The target is a bacterial ArsC family transcriptional regulator.

Target sequence: MDDNEFSYELRLIHKDNPKANEVREWMKKSGLDLKRFFNTNGKVFKELNLKVRWASLSEEELLSLLESDGMLHKRPVLVGDDFVLTGFKLAEWESKLKG

Starting antibody Fv, numbered sequentially along each chain: VH: EVQLQQSGTVLARPGASVKMSCEASGYTFTDKYMHWLKKRPGQGLEWIGTIDPEDGETSYNQRFKGKAKLTAVTSTSTAYMELSSLTNEDSAVYYCTRSSLFTPTNRSMDYWGQGTTLTVSS VL: DIQMTQTTSSLSASLGDRVTISCRASQDIRIDLTWYQQKPDGTVKLLIYYSFLLQSGVPSRFSGSGSGTDYSLTISNLEQEDVANYFCQQTRSSVITFGGGTKLEIK

Modelled complex:
Amino acid sequence: MDDNEFSYELRLIHKDNPKANEVREWMKKSGLDLKRFFNTNGKVFKELNLKVRWASLSEEELLSLLESDGMLHKRPVLVGDDFVLTGFKLAEWESKLKG
Amino acid sequence: EVQLQQSGTVLARPGASVKMSCEASGYTFTDKYMHWLKKRPGQGLEWIGTIDPEDGETSYNQRFKGKAKLTAVTSTSTAYMELSSLTNEDSAVYYCTRSSLFTPTNRSMDYWGQGTTLTVSS
Amino acid sequence: DIQMTQTTSSLSASLGDRVTISCRASQDIRIDLTWYQQKPDGTVKLLIYYSFLLQSGVPSRFSGSGSGTDYSLTISNLEQEDVANYFCQQTRSSVITFGGGTKLEIK
């Protein structure tokens, strides 16, 4: 049996931008802060000056931005039963998928 | 300094065609979408269409299909709009504007040209 | 098409006042709403995008709020330079549409 096929979900953010409530659930499941779900090196993040503005924006405002513009979202997202990983890091993904 | 410099006032007869220009400077021309807008006295702004200067792909307001043709020349950083079969209803001020953000999903407009006035009269 | 409505076409206020300009969308546009200022000389400035994000270089006396269908632009401590036409734009739909504008004057 191929165990690798049923233990995770890969979200294609550019086609299926997650809703604010989905990201809240992922934060709870993973323990990751909201910023970990943002593409902080992306052009749109820089153009909106979100690094400077971060402390002045509410969680609701930040989640609304993330929901409205998929270019702000960190990609890819891997959702498992008891973990969420953002961004591709080969060692981290292999640890979760093989273990 | 970002600038959008539009071509000058046009006086035209009904039935003619005109081509107006928008020369961009101060940024990488192919990084931002370019929009064209129409403003008549006593009426709100109307969106005519949008061009991606990188590949020339366009989208039009259905009301302006067949009326307007958008093109762009990357070597001169210039966008163009041609209006055909002119009527009195085409008399207006026309603006070129650029998208404020890289993203294709948000088309807010941070820099505007000064406008080109077209007057169509017999 | 998404219709954008600004029911107040003109507004008079005094220096130092707090004024609010409204914009309504005919359907849910989430936070995809932009505010512009057009000065009497015809120059246009982007003030706010995503309903609440202030554009760089715009004075902090400008603020925006709203989501869904109802949006507001607020100017606190009104100054003479704020005499302008203020209009909204939705950025949700592939067909771009604008509000009709609200002219602000100082009495």

Every structure and binding effect reported here comes from computation, not experiment.

## Mutant 1

Light-chain I31Y + Y50F yields a predicted binder equivalent to the starting design. In CDR-L1, I31 packs against target S64, L65 and S68, whereas Y31 reaches only S64. In CDR-L2, F50 lacks the hydroxyl of Y50 and loses target D69 and L48, keeping L65 and S68 and adding S64. The pose shifts, breaking the salt bridge between heavy-chain K32 and target E47. Neither substitution is kept.

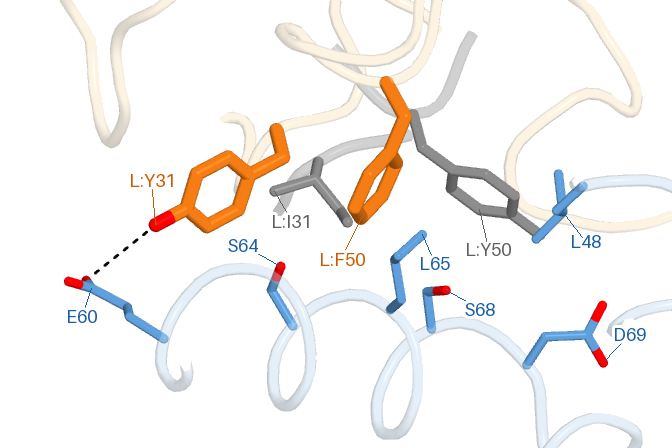
Light-chain I31Y + Y50F near target L48, S64, L65, S68 and D69, with old side chains gray, new ones orange and target residues blue. Only one of the repeated predictions is pictured each time, with dashes for its possible hydrogen bonds; the description keeps to bonds found in a majority of the models.

## Mutant 2

With heavy-chain S100H in place, the binder is predicted to outbind the starting design. In CDR-H3, S100 only grazes target E47, and H100 has no stable target contact. Light-chain Y49 gains a hydrogen bond to target R53, while heavy-chain T103 loses its hold on target V44, D69 and M71. The benefit may be indirect, through loop shape. S100H is carried forward.

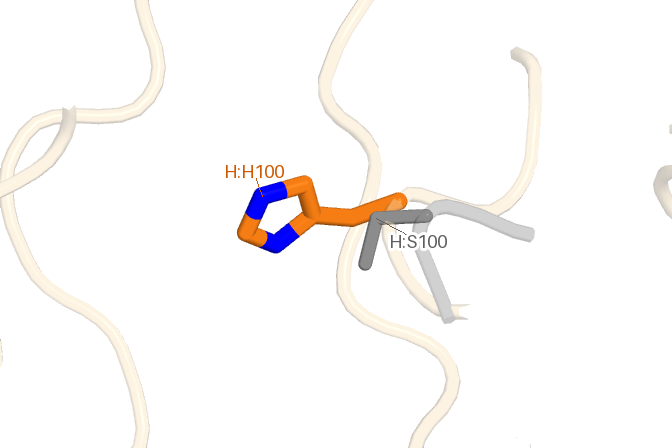
Heavy-chain S100H, with no target residue close enough to draw.

## Mutant 3

If heavy-chain T103Y + P104T is made, binding is likely to be better. T103 has only marginal contacts and P104 no steady ones. Now Y103 packs on target V44 and L48, and T104 hydrogen-bonds to target D69 through both backbone and side chain, which proline cannot do. Heavy-chain H100 also hydrogen-bonds to target E47, although the K32 salt bridge to that residue disappears. The gain cannot be assigned to either substitution alone, and both are kept.

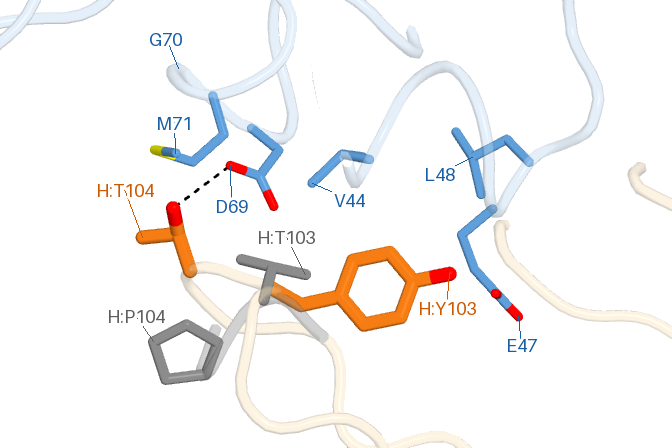
Heavy-chain T103Y + P104T beside target V44, E47, L48, D69 and M71.

## Mutant 4

Heavy-chain T104F yields a looser predicted binder than the best design so far. Phenylalanine packs on target V44, L48 and D69 but gives up both hydrogen bonds to D69, and heavy-chain H100 loses target E47. A small polar residue seems to suit this spot better than a large hydrophobic ring. T104 stays.

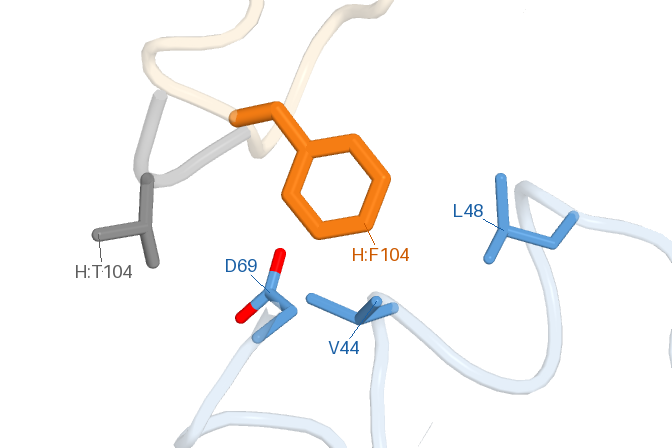
Heavy-chain T104F near target V44, L48 and D69, with the old binder laid onto the new pose.

## Mutant 5

With light-chain Y49V in place, the modelled binder underperforms the best design so far. This framework tyrosine packs on target L48 and hydrogen-bonds to target R53. Valine, short and nonpolar, scarcely reaches L48 and loses the bond, which plausibly explains the decline. Heavy-chain Y103 also slips off target V44 and L48. Y49 stays.

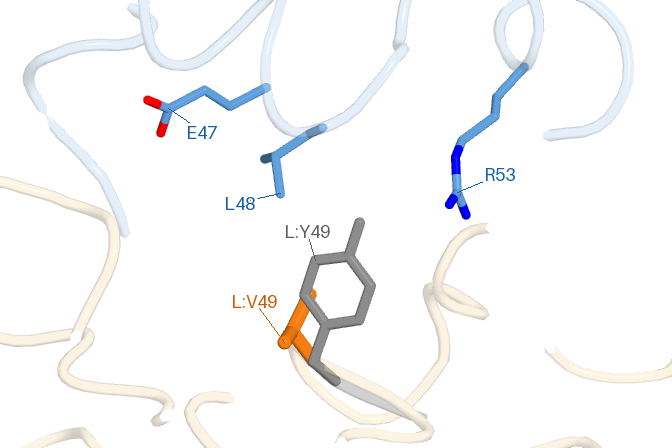
Light-chain Y49V beside target E47, L48 and R53.

## Mutant 6

If light-chain F52L is made, binding is likely to be far poorer. In CDR-L2, F52 lies against target L57, E61 and L65. With leucine, the complex cannot be modelled reliably, so the new contacts are unknown. Hydrophobicity alone appears insufficient, and the broad, flat ring may matter. F52 stays.

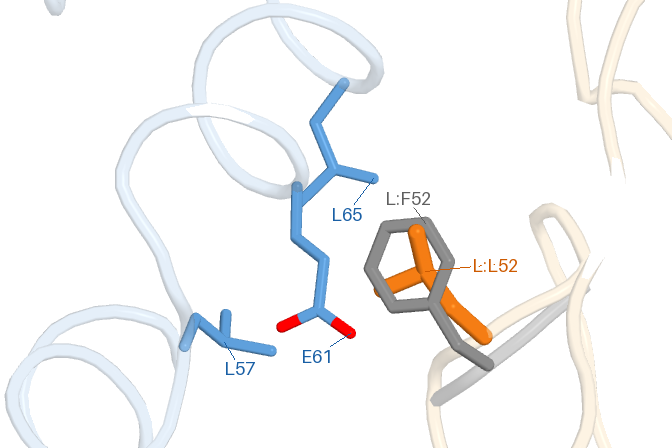
Light-chain F52L beside target L57, E61 and L65.

## Mutant 7

Light-chain F52R + R92S yields a much looser predicted binder, with no dependable pose. Arginine might pair with target E61, but it replaces the ring covering target L57 and L65 with a charge. R92, in CDR-L3, only brushes target S68 beforehand. Given mutant 6, losing F52 is the likelier cause, though the pair does not isolate it. Both are dropped.

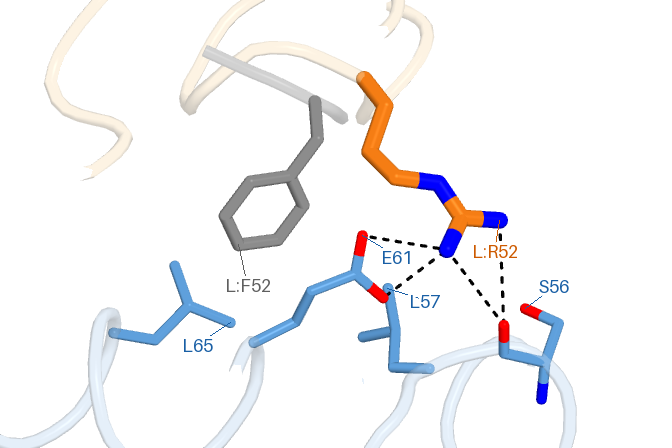
Light-chain F52R near target L57, E61 and L65.

## Mutant 8

With light-chain R92Y in place, the binder is expected to underperform the best design so far. The faint contact with target S68 vanishes, and tyrosine finds no steady partner. Heavy-chain T104 loses its backbone hydrogen bond to target D69, and heavy-chain Y103 leaves target V44, so the cost may arise indirectly in CDR-H3. R92 stays.

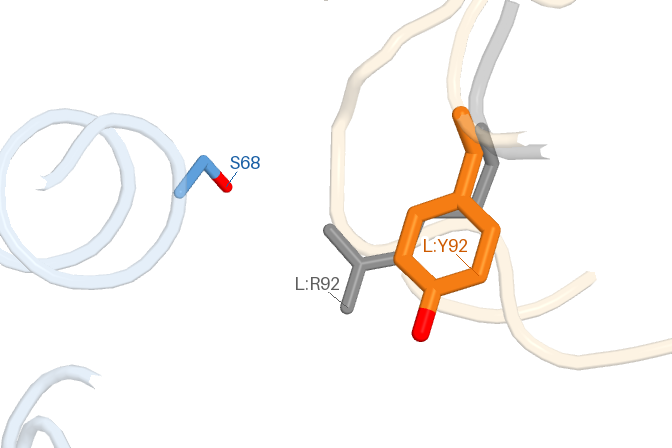
Light-chain R92Y near target S68.

## Mutant 9

If light-chain R30K is made, binding is likely to be comparable. Lysine forms a salt bridge with target E67 but, like arginine, holds a positive charge near target K19. Light-chain Y50 also gains a hydrogen bond to target D69. These additions bring no clear benefit, and R30 stays.

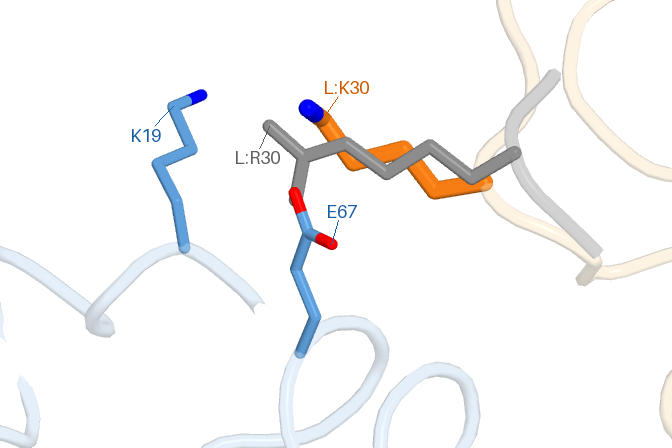
Light-chain R30K near target K19 and E67.

## Mutant 10

Light-chain F52A yields a far looser predicted binder, without a trustworthy pose. Alanine removes the ring that covers target L57, E61 and L65. Together with the leucine result, this suggests that the patch needs a large aromatic surface. F52 stays.

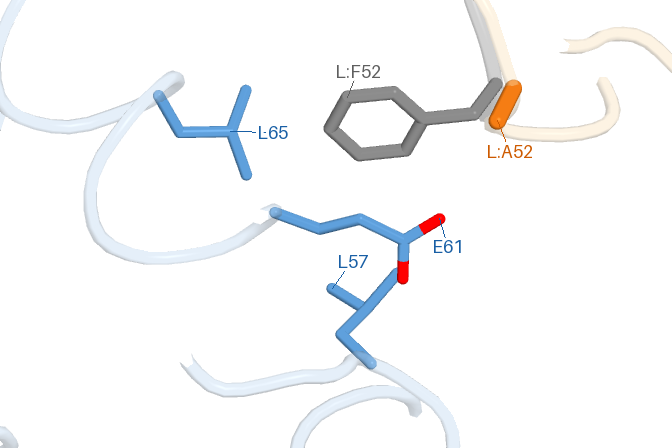
Light-chain F52A beside target L57, E61 and L65.

## Mutant 11

With light-chain L53Y in place, the modelled binder falls far short of the best design so far. In CDR-L2, L53 nestles among target L48, R53, L57 and L65. Tyrosine gives no reliable pose, perhaps because it is too long and polar for this mostly hydrophobic recess. L53 stays.

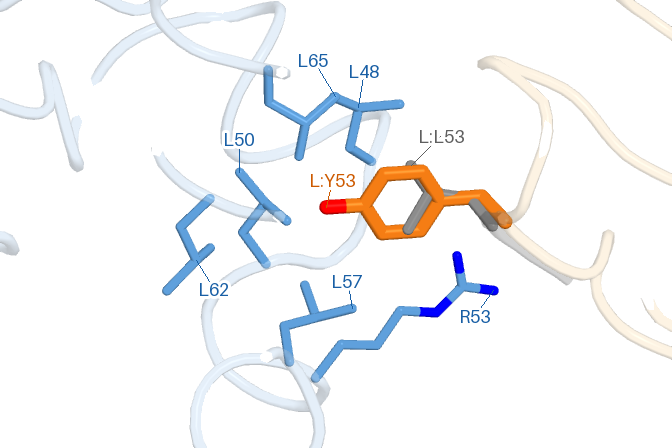
Light-chain L53Y among target L48, L50, R53, L57, L62 and L65.

## Mutant 12

If heavy-chain F102W is made, binding is likely to be poorer. In CDR-H3, F102 packs on target K43, V44 and E47, while tryptophan retains only V44 and E47. Heavy-chain T104 also loses its backbone hydrogen bond to target D69, suggesting that the bulkier ring disturbs the loop. The substitution is dropped.

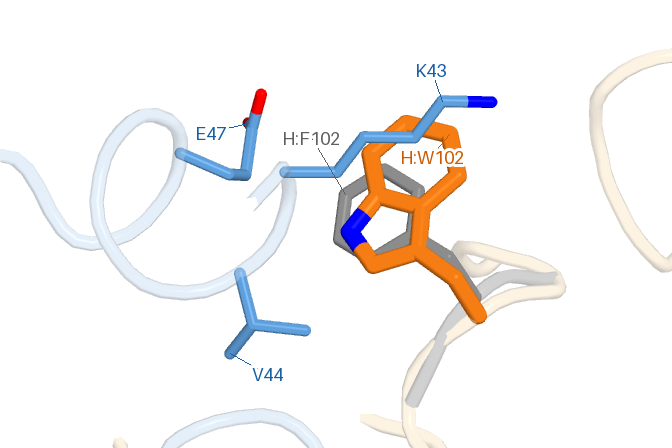
Heavy-chain F102W beside target K43, V44 and E47.

## Mutant 13

Heavy-chain F102D + light-chain Y50H yields a much looser predicted binder whose pose is unresolved. Aspartate would bring a negative charge close to target E47, and histidine would shrink the ring resting on target L48, L65 and S68. Either could be responsible, and neither is kept.

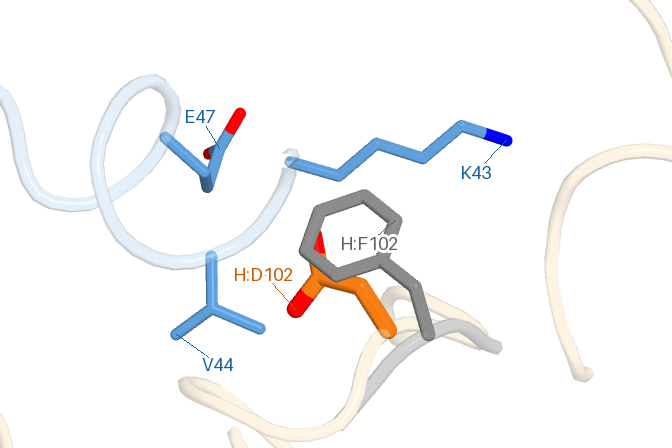
Heavy-chain F102D near target K43, V44 and E47, with the mutant laid onto the earlier design's pose.

## Mutant 14

With heavy-chain F102R in place, the binder is predicted to outbind the best design so far. Packing on target K43, V44 and E47 gives way to a backbone hydrogen bond to E47. The loop rearranges its contacts: heavy-chain L101 packs on target E47 and L48, Y103 trades target V44 for K43, and H100 releases E47. A positive charge may suit this acidic neighbor, consistent with the aspartate mutant, although no salt bridge appears. F102R is carried forward.

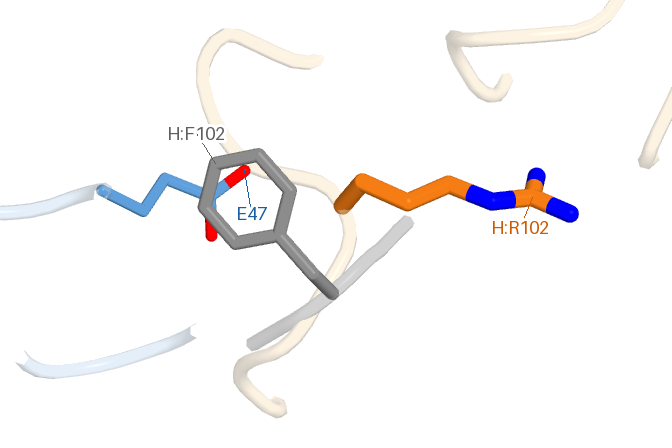
Heavy-chain F102R near target E47, with the old binder laid onto the new pose.

## Mutant 15

If heavy-chain Y103I is made, binding is likely to be poorer. Both residues pack on target K43 and E47 and make a backbone hydrogen bond to E47, so the contacts do not explain the difference. Y103 stays.

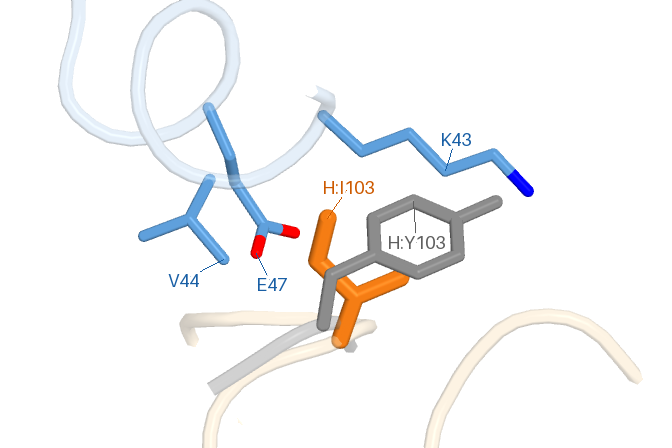
Heavy-chain Y103I beside target K43, V44 and E47.

## Final design

The best design overall is mutant 14, carrying heavy-chain S100H + F102R + T103Y + P104T and an unchanged light chain. It is predicted to bind far better than the starting design, with moderate confidence in the modelled interface.

Final sequence: VH: EVQLQQSGTVLARPGASVKMSCEASGYTFTDKYMHWLKKRPGQGLEWIGTIDPEDGETSYNQRFKGKAKLTAVTSTSTAYMELSSLTNEDSAVYYCTRSHLRYTTNRSMDYWGQGTTLTVSS VL: DIQMTQTTSSLSASLGDRVTISCRASQDIRIDLTWYQQKPDGTVKLLIYYSFLLQSGVPSRFSGSGSGTDYSLTISNLEQEDVANYFCQQTRSSVITFGGGTKLEIK

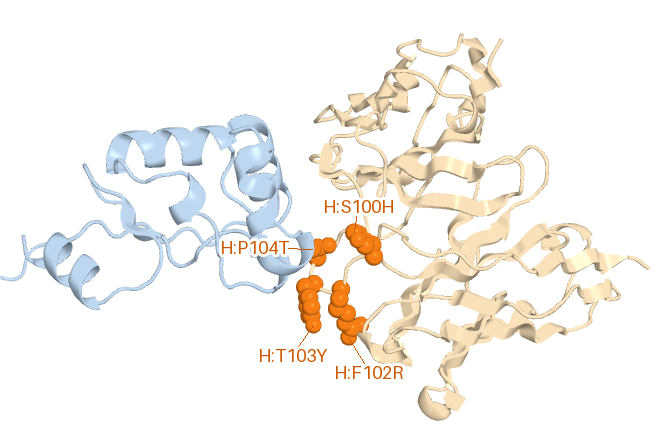
The final complex, with the target pale blue, the binder pale orange and side chains that differ from the start as orange spheres.

## What the target wants

The predictions favor a light chain that covers the hydrophobic patch of target L48, L57 and L65, with aromatic F52 and compact, aliphatic L53. Light-chain Y49 supplies the reach and hydroxyl to engage target L48 and R53. Light-chain I31 and Y50 extend the interface toward target S68 and D69, though changing them together is neutral.

Around target K43, V44 and E47, the predictions favor heavy-chain H100, positively charged R102, aromatic Y103 and small, polar T104. In the final model, R102 and Y103 make backbone hydrogen bonds to target E47, L101 packs on target E47 and L48, and T104 rests on target V44 instead of bonding to D69.

The predictions argue against shrinking light-chain Y49 or F52, placing tyrosine at light-chain 53 or 92, and using tryptophan at heavy-chain 102, isoleucine at 103 or phenylalanine at 104. An acidic residue at heavy-chain 102 is also suspect, though it is tested only in a pair.